# An antibody Fv against Marinilabiliaceae phosphoribosylpyrophosphate synthetase

An arginine, flanked in sequence by two aromatic residues, lies on a strand of phosphoribosylpyrophosphate synthetase from Marinilabiliaceae. The starting antibody Fv met it with an aspartate from VL, while VH reached the adjoining loop.

Target sequence: MDTLSEAINTLIKEGFDENFRATEECVEALSSKKKYAPDALTIVKSYRFEGPTDPADEMVCFAIKANDGIKGTLVMSFNSEHSQAIETIQKIPGRI

Starting Fv: VH: QVQLKESGPGLVAPSQSLSITCTVSGFSLTDHTVNWIRQPPGKGLEWLGMIGKGGGAAYNSALKSRLSITKDNSKSQVFLKMNSLQTDDTARYYCARGKSSEIGQGGLAYWGQGTLVTVSA VL: DIQMTQTTSSLSASLGDRVTISCRASHDVYGLLNWYQQKPDGTLKLLIYYADELLSGVPSRFSGSGSGTDYSLTISNLEQEDVATYFCQQDLQLPLTFGGGTKLEIK

In silico complex, binder last:
């Protein structure tokens, strides 16, 4: 996968079509409005991409599977100015 | 076929500036990020920074005040400049490109042979 | 910054052995972990990316595993050409950081 858009499109074709967002308290599914505790989710695969103009604007795309069978992606930056949600993401177990 | 090759001064006096050129072939600098890594003799690898497809650079914060990375897309060349050299800057300097067109995707698949730079009085 | 630790700096093994090299990250790197081989002449090659994906052209006796903060490189059926130093590297965030390396020798 060469770009973030190509990665997301491939994951959607594989059934990862939900959009997840981490809050300080939980992980939310944006389409279904369902809220998940971090331990109800598994990071199945991860991809890191640089920003198109500034290589320091790195982004990570997580492919996530929920215990209820829902699959989706969570995209975020590990820029220090956006670290509030990182603690919640760090609680999500990886599968590898 | 993708190739990268470093060319540097060999020997440099302390307090002087280092300039190294990475010449690339088999790909366009407008499509790929190039990374700089160094290795002091007998020691491990240290990432110095990178220059992106659009010409923006990111640096290891430990060295940021002394480093400049630029490129000339039309010449297929990436330039590393390091100011205020000290003897502990003695290292083999490498340029490397990722597997894909974006940094961090698939690891650093293509490396130059490295060029040794010795900082000595 | 994410620190990468390879506590074994040197490892000696016999031809045909199965060897395992360990790497630990100071933070979860979510499988964004690469392995490199450095031959004695200084030549660097990518072996494994994304913790367990074998680069095309790398012998199948190399494999990677791990998750979270703990990762391993395994060489089955050790060959003379595998004499090298092996580095792990996290690919989650800048600065990119490497382990200190594990030098593999044939006894």
């Amino acid at each position: 996968m060469d770009t973030l858009s190509e990665a997301i499109n491939t994951l959607i074709k594989e059934g990862f079509d939900e959009n997840f967002r981490a809050t300080e308290e939980c992980v939310e599914a944006l389409s279904s409005k369902k809220k998940y505790a971090p331990d109800a989710l598994t990071i199945v695969k991860s991809y890191r991409f640089e920003g198109p103009t500034d290589p320091a604007d790195e982004m990570v795309c997580f492919a996530i599977k929920a215990n209820d069978g829902i699959k989706g992606t969570l995209v975020m930056s590990f820029n220090s100015e956006h670290s509030q949600a990182i603690e919640t993401i760090q609680k999500i177990p990886g599968r590898i | 076929q993708v190739q990268l090759k470093e060319s540097g001064p060999g020997l440099v006096a302390p307090s002087q500036s280092l300039s190294i050129t990475c010449t690339v072939s088999g790909f366009s600098l407008t499509d790929h990020t190039v990374n700089w890594i160094r290795q002091p003799p007998g020691k491990g690898l240290e990432w110095l920074g990178m220059i992106g497809k659009g010409g923006g650079a990111a640096y290891n914060s430990a060295l940021k005040s002394r480093l400049s990375i630029t490129k000339d897309n039309s010449k297929s060349q990436v330039f590393l400049k390091m100011n205020s050299l000290q003897t502990d800057d003695t290292a083999r300097y490498y340029c490397a490109r990722g597997k894909s067109s974006e940094i961090g995707q698939g690891g650093l698949a293509y490396w130059g042979q490295g060029t040794l730079v010795t900082v000595s009085a | 910054d994410i620190q990468m630790t390879q506590t074994t700096s040197s490892l000696s093994a016999s031809l045909g052995d199965r060897v395992t090299i360990s790497c630990r990250a100071s933070h979860d790197v979510y499988g964004l972990l690469n392995w490199y081989q450095q031959k004695p002449d200084g030549t660097l090659k990518l072996l494994i990316y994304y913790a367990d994906e074998l680069l095309s052209g790398v012998p199948s006796r190399f494999s990677g595993s791990g998750s979270g903060t703990d990762y391993s490189l395994t060489i089955s059926n050790l060959e003379q050409e595998d004499v090298a130093t092996y580095f792990c590297q996290q690919d989650l965030q800048l600065p990119l950081t490497f382990g200190g390396g594990t030098k593999l020798e044939i006894k």

All structures and binding effects described here were computed, and none is an experimental finding. Numbering is sequential along each chain. Binder residues are marked VH or VL, and unmarked residues, such as that arginine, Arg48, belong to the target.

## Round 1: VL L32K

The VL L32K variant's predicted binding was weaker than that of the starting design. The CDR-L1 leucine had rested against Ser46 and Tyr47, whereas the lysine variant could not be placed reliably. Burying a charge against this strand was probably costly, and leucine stayed.

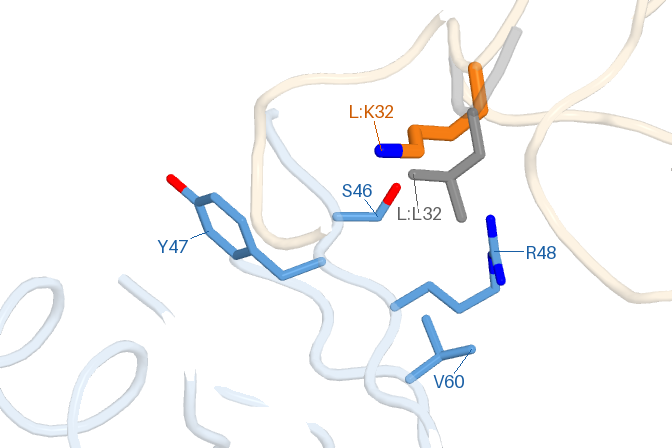
VL L32K, with the old side chain in gray, the new one in orange, and target Ser46, Tyr47, Arg48 and Val60 in blue. These views use one predicted model apiece and draw its polar contacts as dashes; some don't hold up in repeat predictions, and the text doesn't count them.

## Round 2: VH G98R

The VH G98R variant was predicted to bind far more strongly than the starting design. The CDR-H3 glycine had made no lasting contact. Arginine formed a salt bridge with Glu50 and lay against Arg48, which apparently outweighed the repulsion between like charges. VH Gln105 gained hydrogen bonds to the backbones of both residues and VL Leu32 reached Val60, although VL Leu94 lost a backbone hydrogen bond to Glu58. The swap was carried forward.

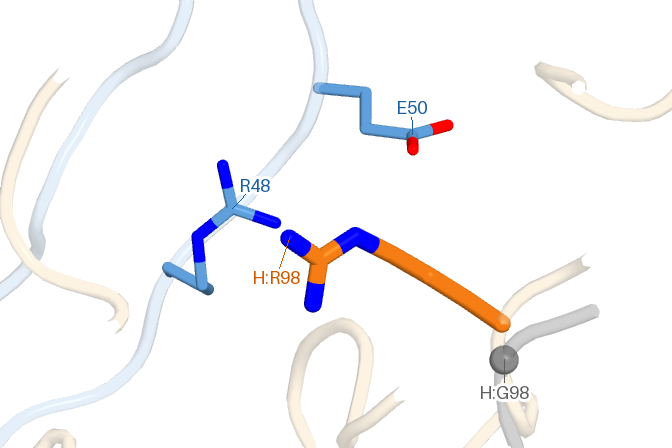
VH G98R beside target Arg48 and Glu50.

## Round 3: VH I103V and VL Y50Q

With VH I103V and VL Y50Q, affinity was estimated to be close to that of the best design so far. In CDR-H3, valine kept isoleucine's contact with Tyr47 and traded Thr10 for Ala7 and Phe49. In CDR-L2, glutamine still met Lys45 but lacked tyrosine's packing with Tyr47 and its hydrogen bond to the Arg48 backbone. The two effects could not be separated, and neither swap was kept.

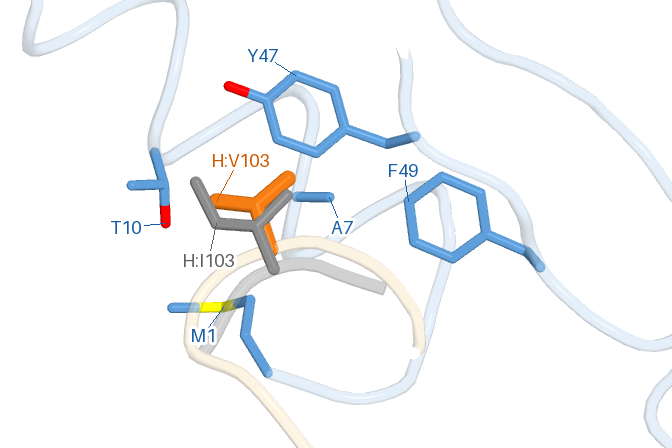
VH I103V among target Ala7, Thr10, Tyr47 and Phe49.

## Round 4: VL L92D

With VL L92D, the Fv ranked far below the best design so far in predicted binding. The CDR-L3 leucine had leaned on Phe78, and aspartate yielded no dependable model of the complex. A carboxylate would presumably shed water without compensation beside that ring. The swap was dropped.

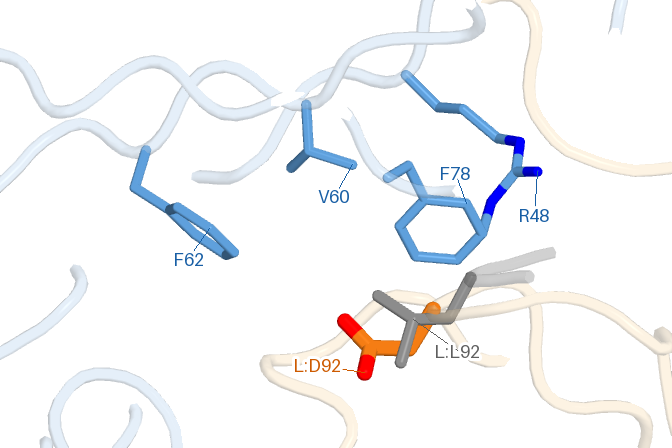
VL L92D near target Arg48, Val60, Phe62 and Phe78.

## Round 5: VL L92V

The VL L92V variant's modelled binding was on par with that of the best design so far. Valine touched Phe78 as leucine had, suggesting that nonpolar character mattered more here than exact size. Leucine was retained.

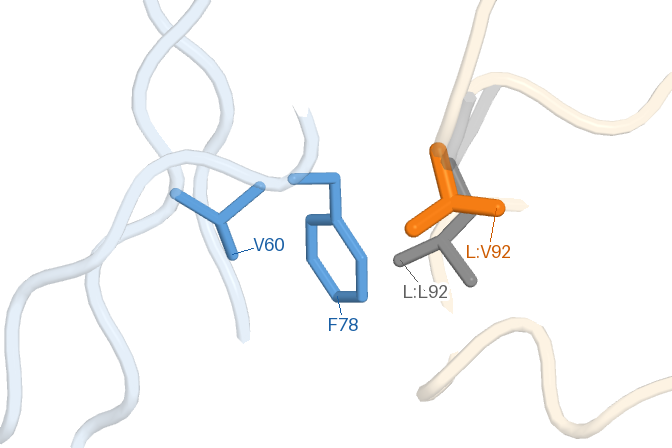
VL L92V beside target Val60 and Phe78.

## Round 6: VH I103F and VL L94Y

The variant with VH I103F and VL L94Y was expected to bind more strongly than the best design so far. Phenylalanine kept isoleucine's contacts with Thr10 and Tyr47 and added Ala7 and Leu11, spanning helix and strand. In CDR-L3, tyrosine lay against Pro55, replacing leucine's packing and backbone hydrogen bond with Asn79. Broader nonpolar coverage may have helped, but neither swap could be credited alone. Both were carried forward.

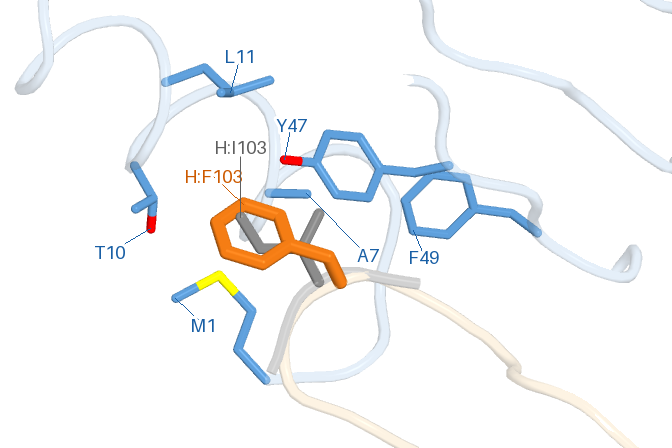
VH I103F among target Ala7, Thr10, Leu11 and Tyr47.

## Round 7: VL D91Q

The VL D91Q variant's affinity was estimated to be far lower than that of the best design so far. The CDR-L3 aspartate had held Arg48 through a salt bridge, packing and a backbone hydrogen bond. Glutamine left the binding geometry uncertain, plausibly because the complementary charge was gone. Aspartate stayed.

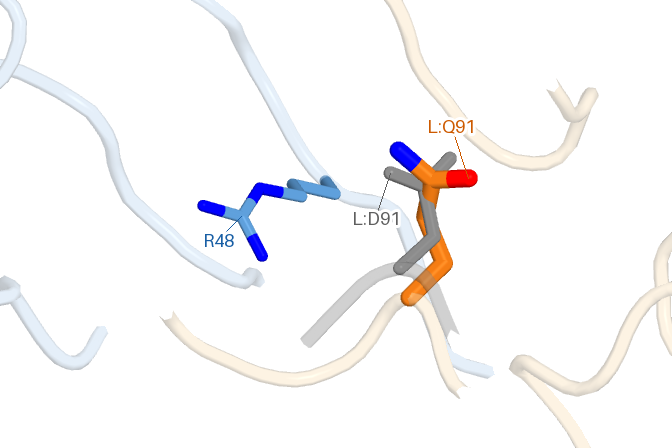
VL D91Q beside target Arg48.

## Round 8: VH E102H and VH F103Q

With VH E102H and VH F103Q, the Fv was predicted to rank below the best design so far. Glutamate had only grazed Thr10, and histidine found no stable partner. Glutamine kept Tyr47 but gave up phenylalanine's helix contacts. Elsewhere, VL Tyr50 lost its backbone hydrogen bond to Lys45, and VL Leu92 left Phe78. Reduced packing was a likely cause, though either swap could have contributed. Both were discarded.

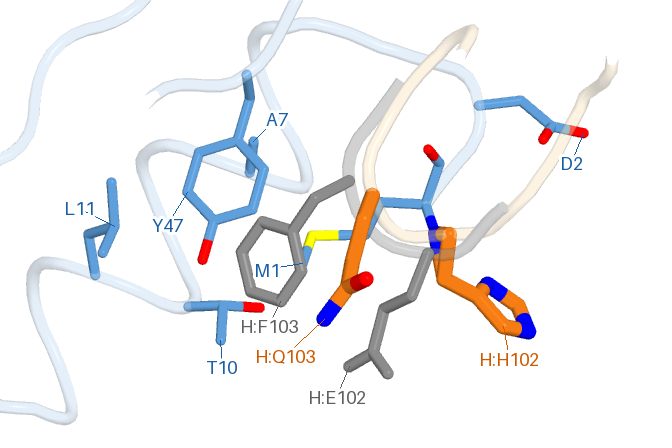
VH F103Q and VH E102H near target Ala7, Thr10, Leu11 and Tyr47.

## Round 9: VH E102N

The VH E102N variant's computed binding was weaker than that of the best design so far. Asparagine brushed Thr3, Ala7 and Phe49 instead of Thr10, while several VL contacts shifted. These faint contacts did not explain the result. Glutamate was retained.

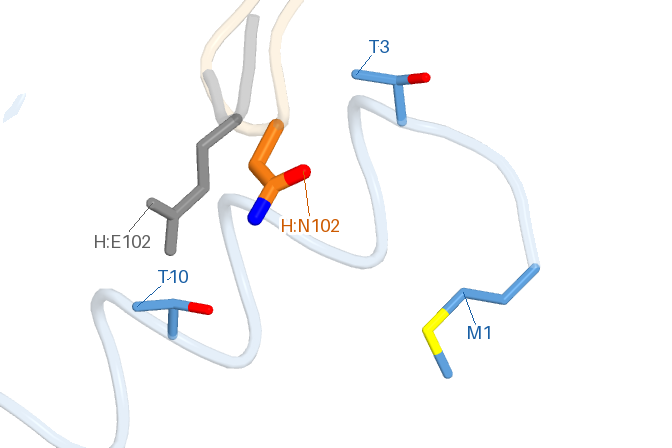
VH E102N near target Met1, Thr3 and Thr10.

## Round 10: VH G104R and VL Y50K

The variant with VH G104R and VL Y50K was predicted to bind far less strongly than the best design so far. Glycine had skimmed Arg48 and Phe49; arginine settled on Tyr47, and neighboring VH Phe103 lost the helix. Lysine hydrogen-bonded to the Ser46 backbone, forfeiting tyrosine's contacts with Lys45, Tyr47 and Arg48. New hydrogen bonds from CDR-L1 apparently did not compensate, and neither swap was kept.

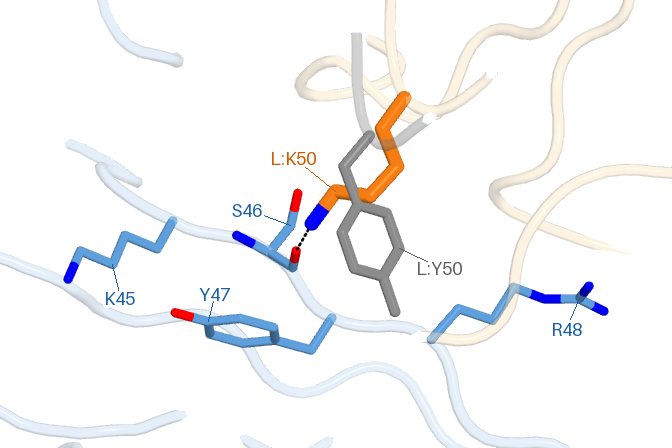
VL Y50K along target Lys45, Ser46, Tyr47 and Arg48.

## Round 11: VL Y50W

The VL Y50W variant's estimated affinity was far lower than that of the best design so far. Tryptophan still met Tyr47 but lacked tyrosine's hydrogen bonds to Lys45 and the Arg48 backbone, and VL Leu32 parted from Tyr47. Since glutamine had also lacked those bonds in the tolerated pair of round 3, the larger ring's bulk may have been the greater problem. Tyrosine stayed.

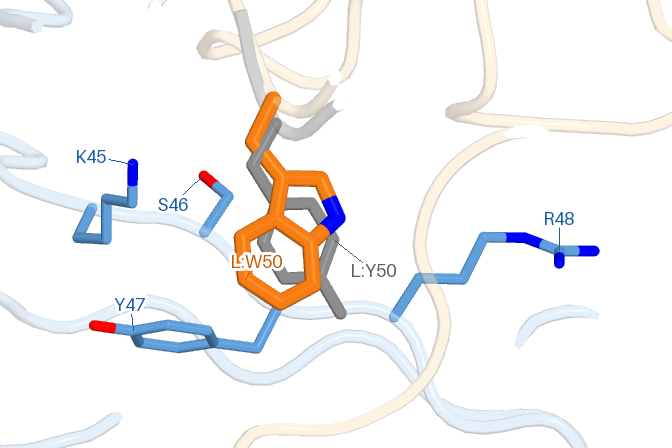
VL Y50W along target Lys45, Ser46, Tyr47 and Arg48.

## Round 12: VH G56D and VH G104V

With VH G56D and VH G104V, predicted binding ranked far below that of the best design so far. Both glycines had made only glancing contacts. The CDR-H2 aspartate pressed against Asp54, a like charge. Valine covered Tyr47, Arg48 and Phe49 and made a backbone hydrogen bond with Arg48, but VH Phe103 again lost the helix. Repulsion, loop displacement or both could have been responsible. The pair was dropped.

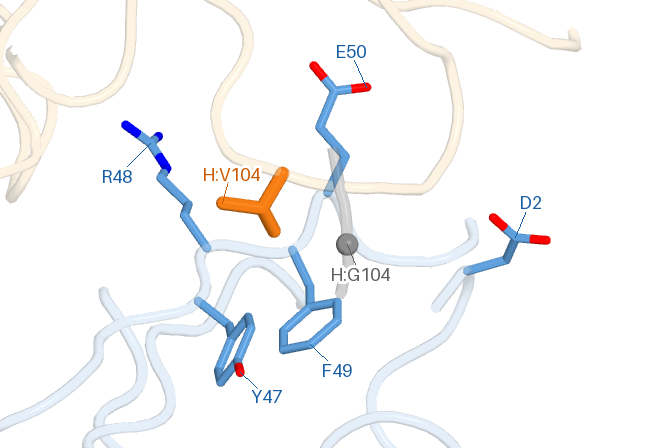
VH G104V beside target Tyr47, Arg48, Phe49 and Glu50.

## Round 13: VL D91Y

The VL D91Y variant's modelled binding was weaker than that of the best design so far. Tyrosine preserved the packing and backbone hydrogen bond with Arg48, but not the salt bridge. VH Gln105 also lost its hydrogen bonds, and VH Phe103 left Leu11. Together with round 7, this pointed to a role for the negative charge, and aspartate remained.

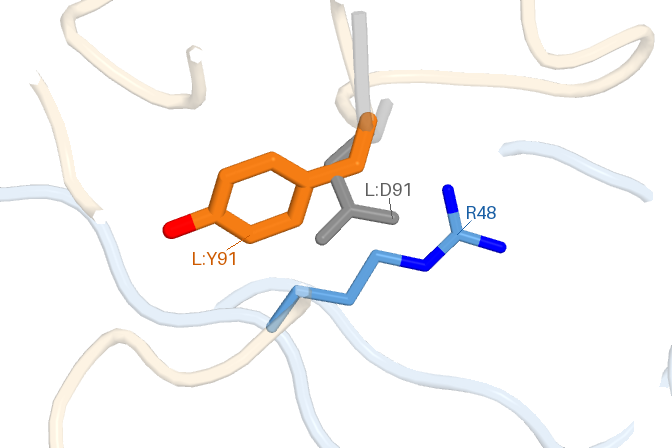
VL D91Y beside target Arg48.

## Round 14: VH F103G

The VH F103G variant was expected to bind less strongly than the best design so far. Glycine merely skirted Tyr47 and Phe49, where phenylalanine had covered Ala7, Thr10, Leu11 and Tyr47. This single swap supported the value of filling the space between helix and strand. It was not kept.

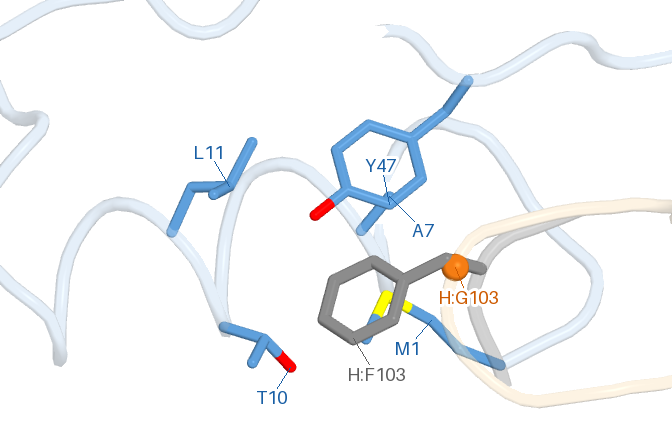
VH F103G among target Ala7, Thr10, Leu11 and Tyr47.

## Round 15: VL Q93W

The VL Q93W variant's affinity was estimated to be lower than that of the best design so far. In CDR-L3, tryptophan rested on Phe78, which glutamine had scarcely reached, and new hydrogen bonds appeared elsewhere. However, VL Leu32 lost Tyr47, and VL Tyr50 lost its backbone hydrogen bond to Lys45. The local gain may have disturbed the fit along the strand. Glutamine stayed.

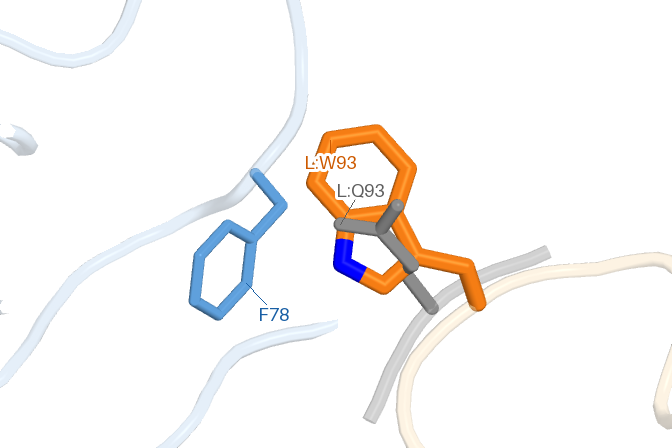
VL Q93W beside target Phe78.

## Round 16: VH A58L

With VH A58L, the Fv ranked above the best design so far in predicted binding. Like alanine, the CDR-H2 leucine lay against Pro55, perhaps covering more of its nonpolar ring. VL Tyr30 also gained packing with Ile89, as did VL Glu53 with Lys45, and VL Gln93 hydrogen-bonded to the Phe78 backbone. The swap was kept.

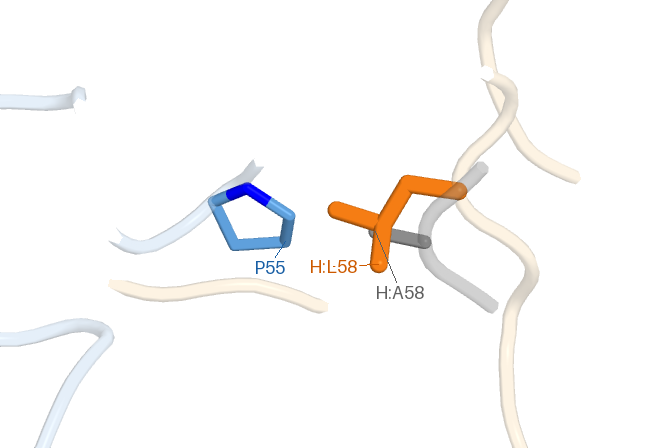
VH A58L beside target Pro55.

## The design with VH G98R, VH I103F, VH A58L and VL L94Y

The best design overall combined these four swaps. Its predicted binding was far stronger than at the start, and its interface was modelled with moderate confidence.

Final Fv: VH: QVQLKESGPGLVAPSQSLSITCTVSGFSLTDHTVNWIRQPPGKGLEWLGMIGKGGGALYNSALKSRLSITKDNSKSQVFLKMNSLQTDDTARYYCARRKSSEFGQGGLAYWGQGTLVTVSA VL: DIQMTQTTSSLSASLGDRVTISCRASHDVYGLLNWYQQKPDGTLKLLIYYADELLSGVPSRFSGSGSGTDYSLTISNLEQEDVATYFCQQDLQYPLTFGGGTKLEIK

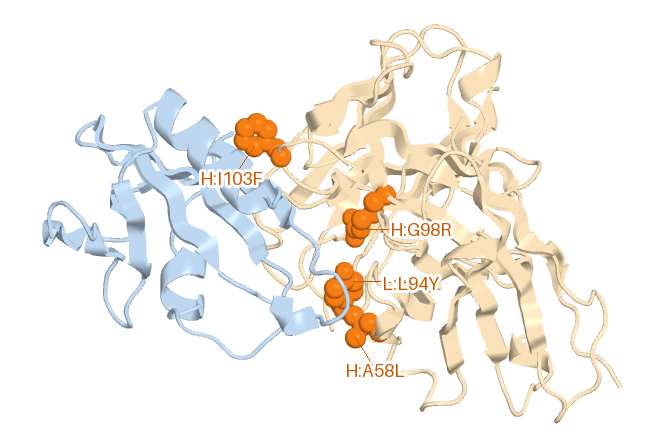
The whole final complex, with the target in pale blue, the binder in pale orange and side chains that differ from the start as orange spheres.

## What this target wants from a binder

The predictions favored complementary charges at the center of the site: VL Asp91 for Arg48 and VH Arg98 for Glu50. Around them they favored nonpolar packing, with VL Leu32 and VL Tyr50 along the strand, leucine or valine at VL 92 against Phe78, and VH Leu58 on Pro55. A hydrophobic side chain at VH 103 linked Tyr47 to the helix; phenylalanine, introduced together with VL Tyr94, fared best.

They disfavored lysine at VL 32, aspartate at VL 92, loss of the acids at VL 91 and VH 102, and tryptophan at VL 50 or VL 93. Less certainly, because the evidence came from paired swaps, they favored keeping glycine at VH 104 and avoiding an acid at VH 56, beside Asp54.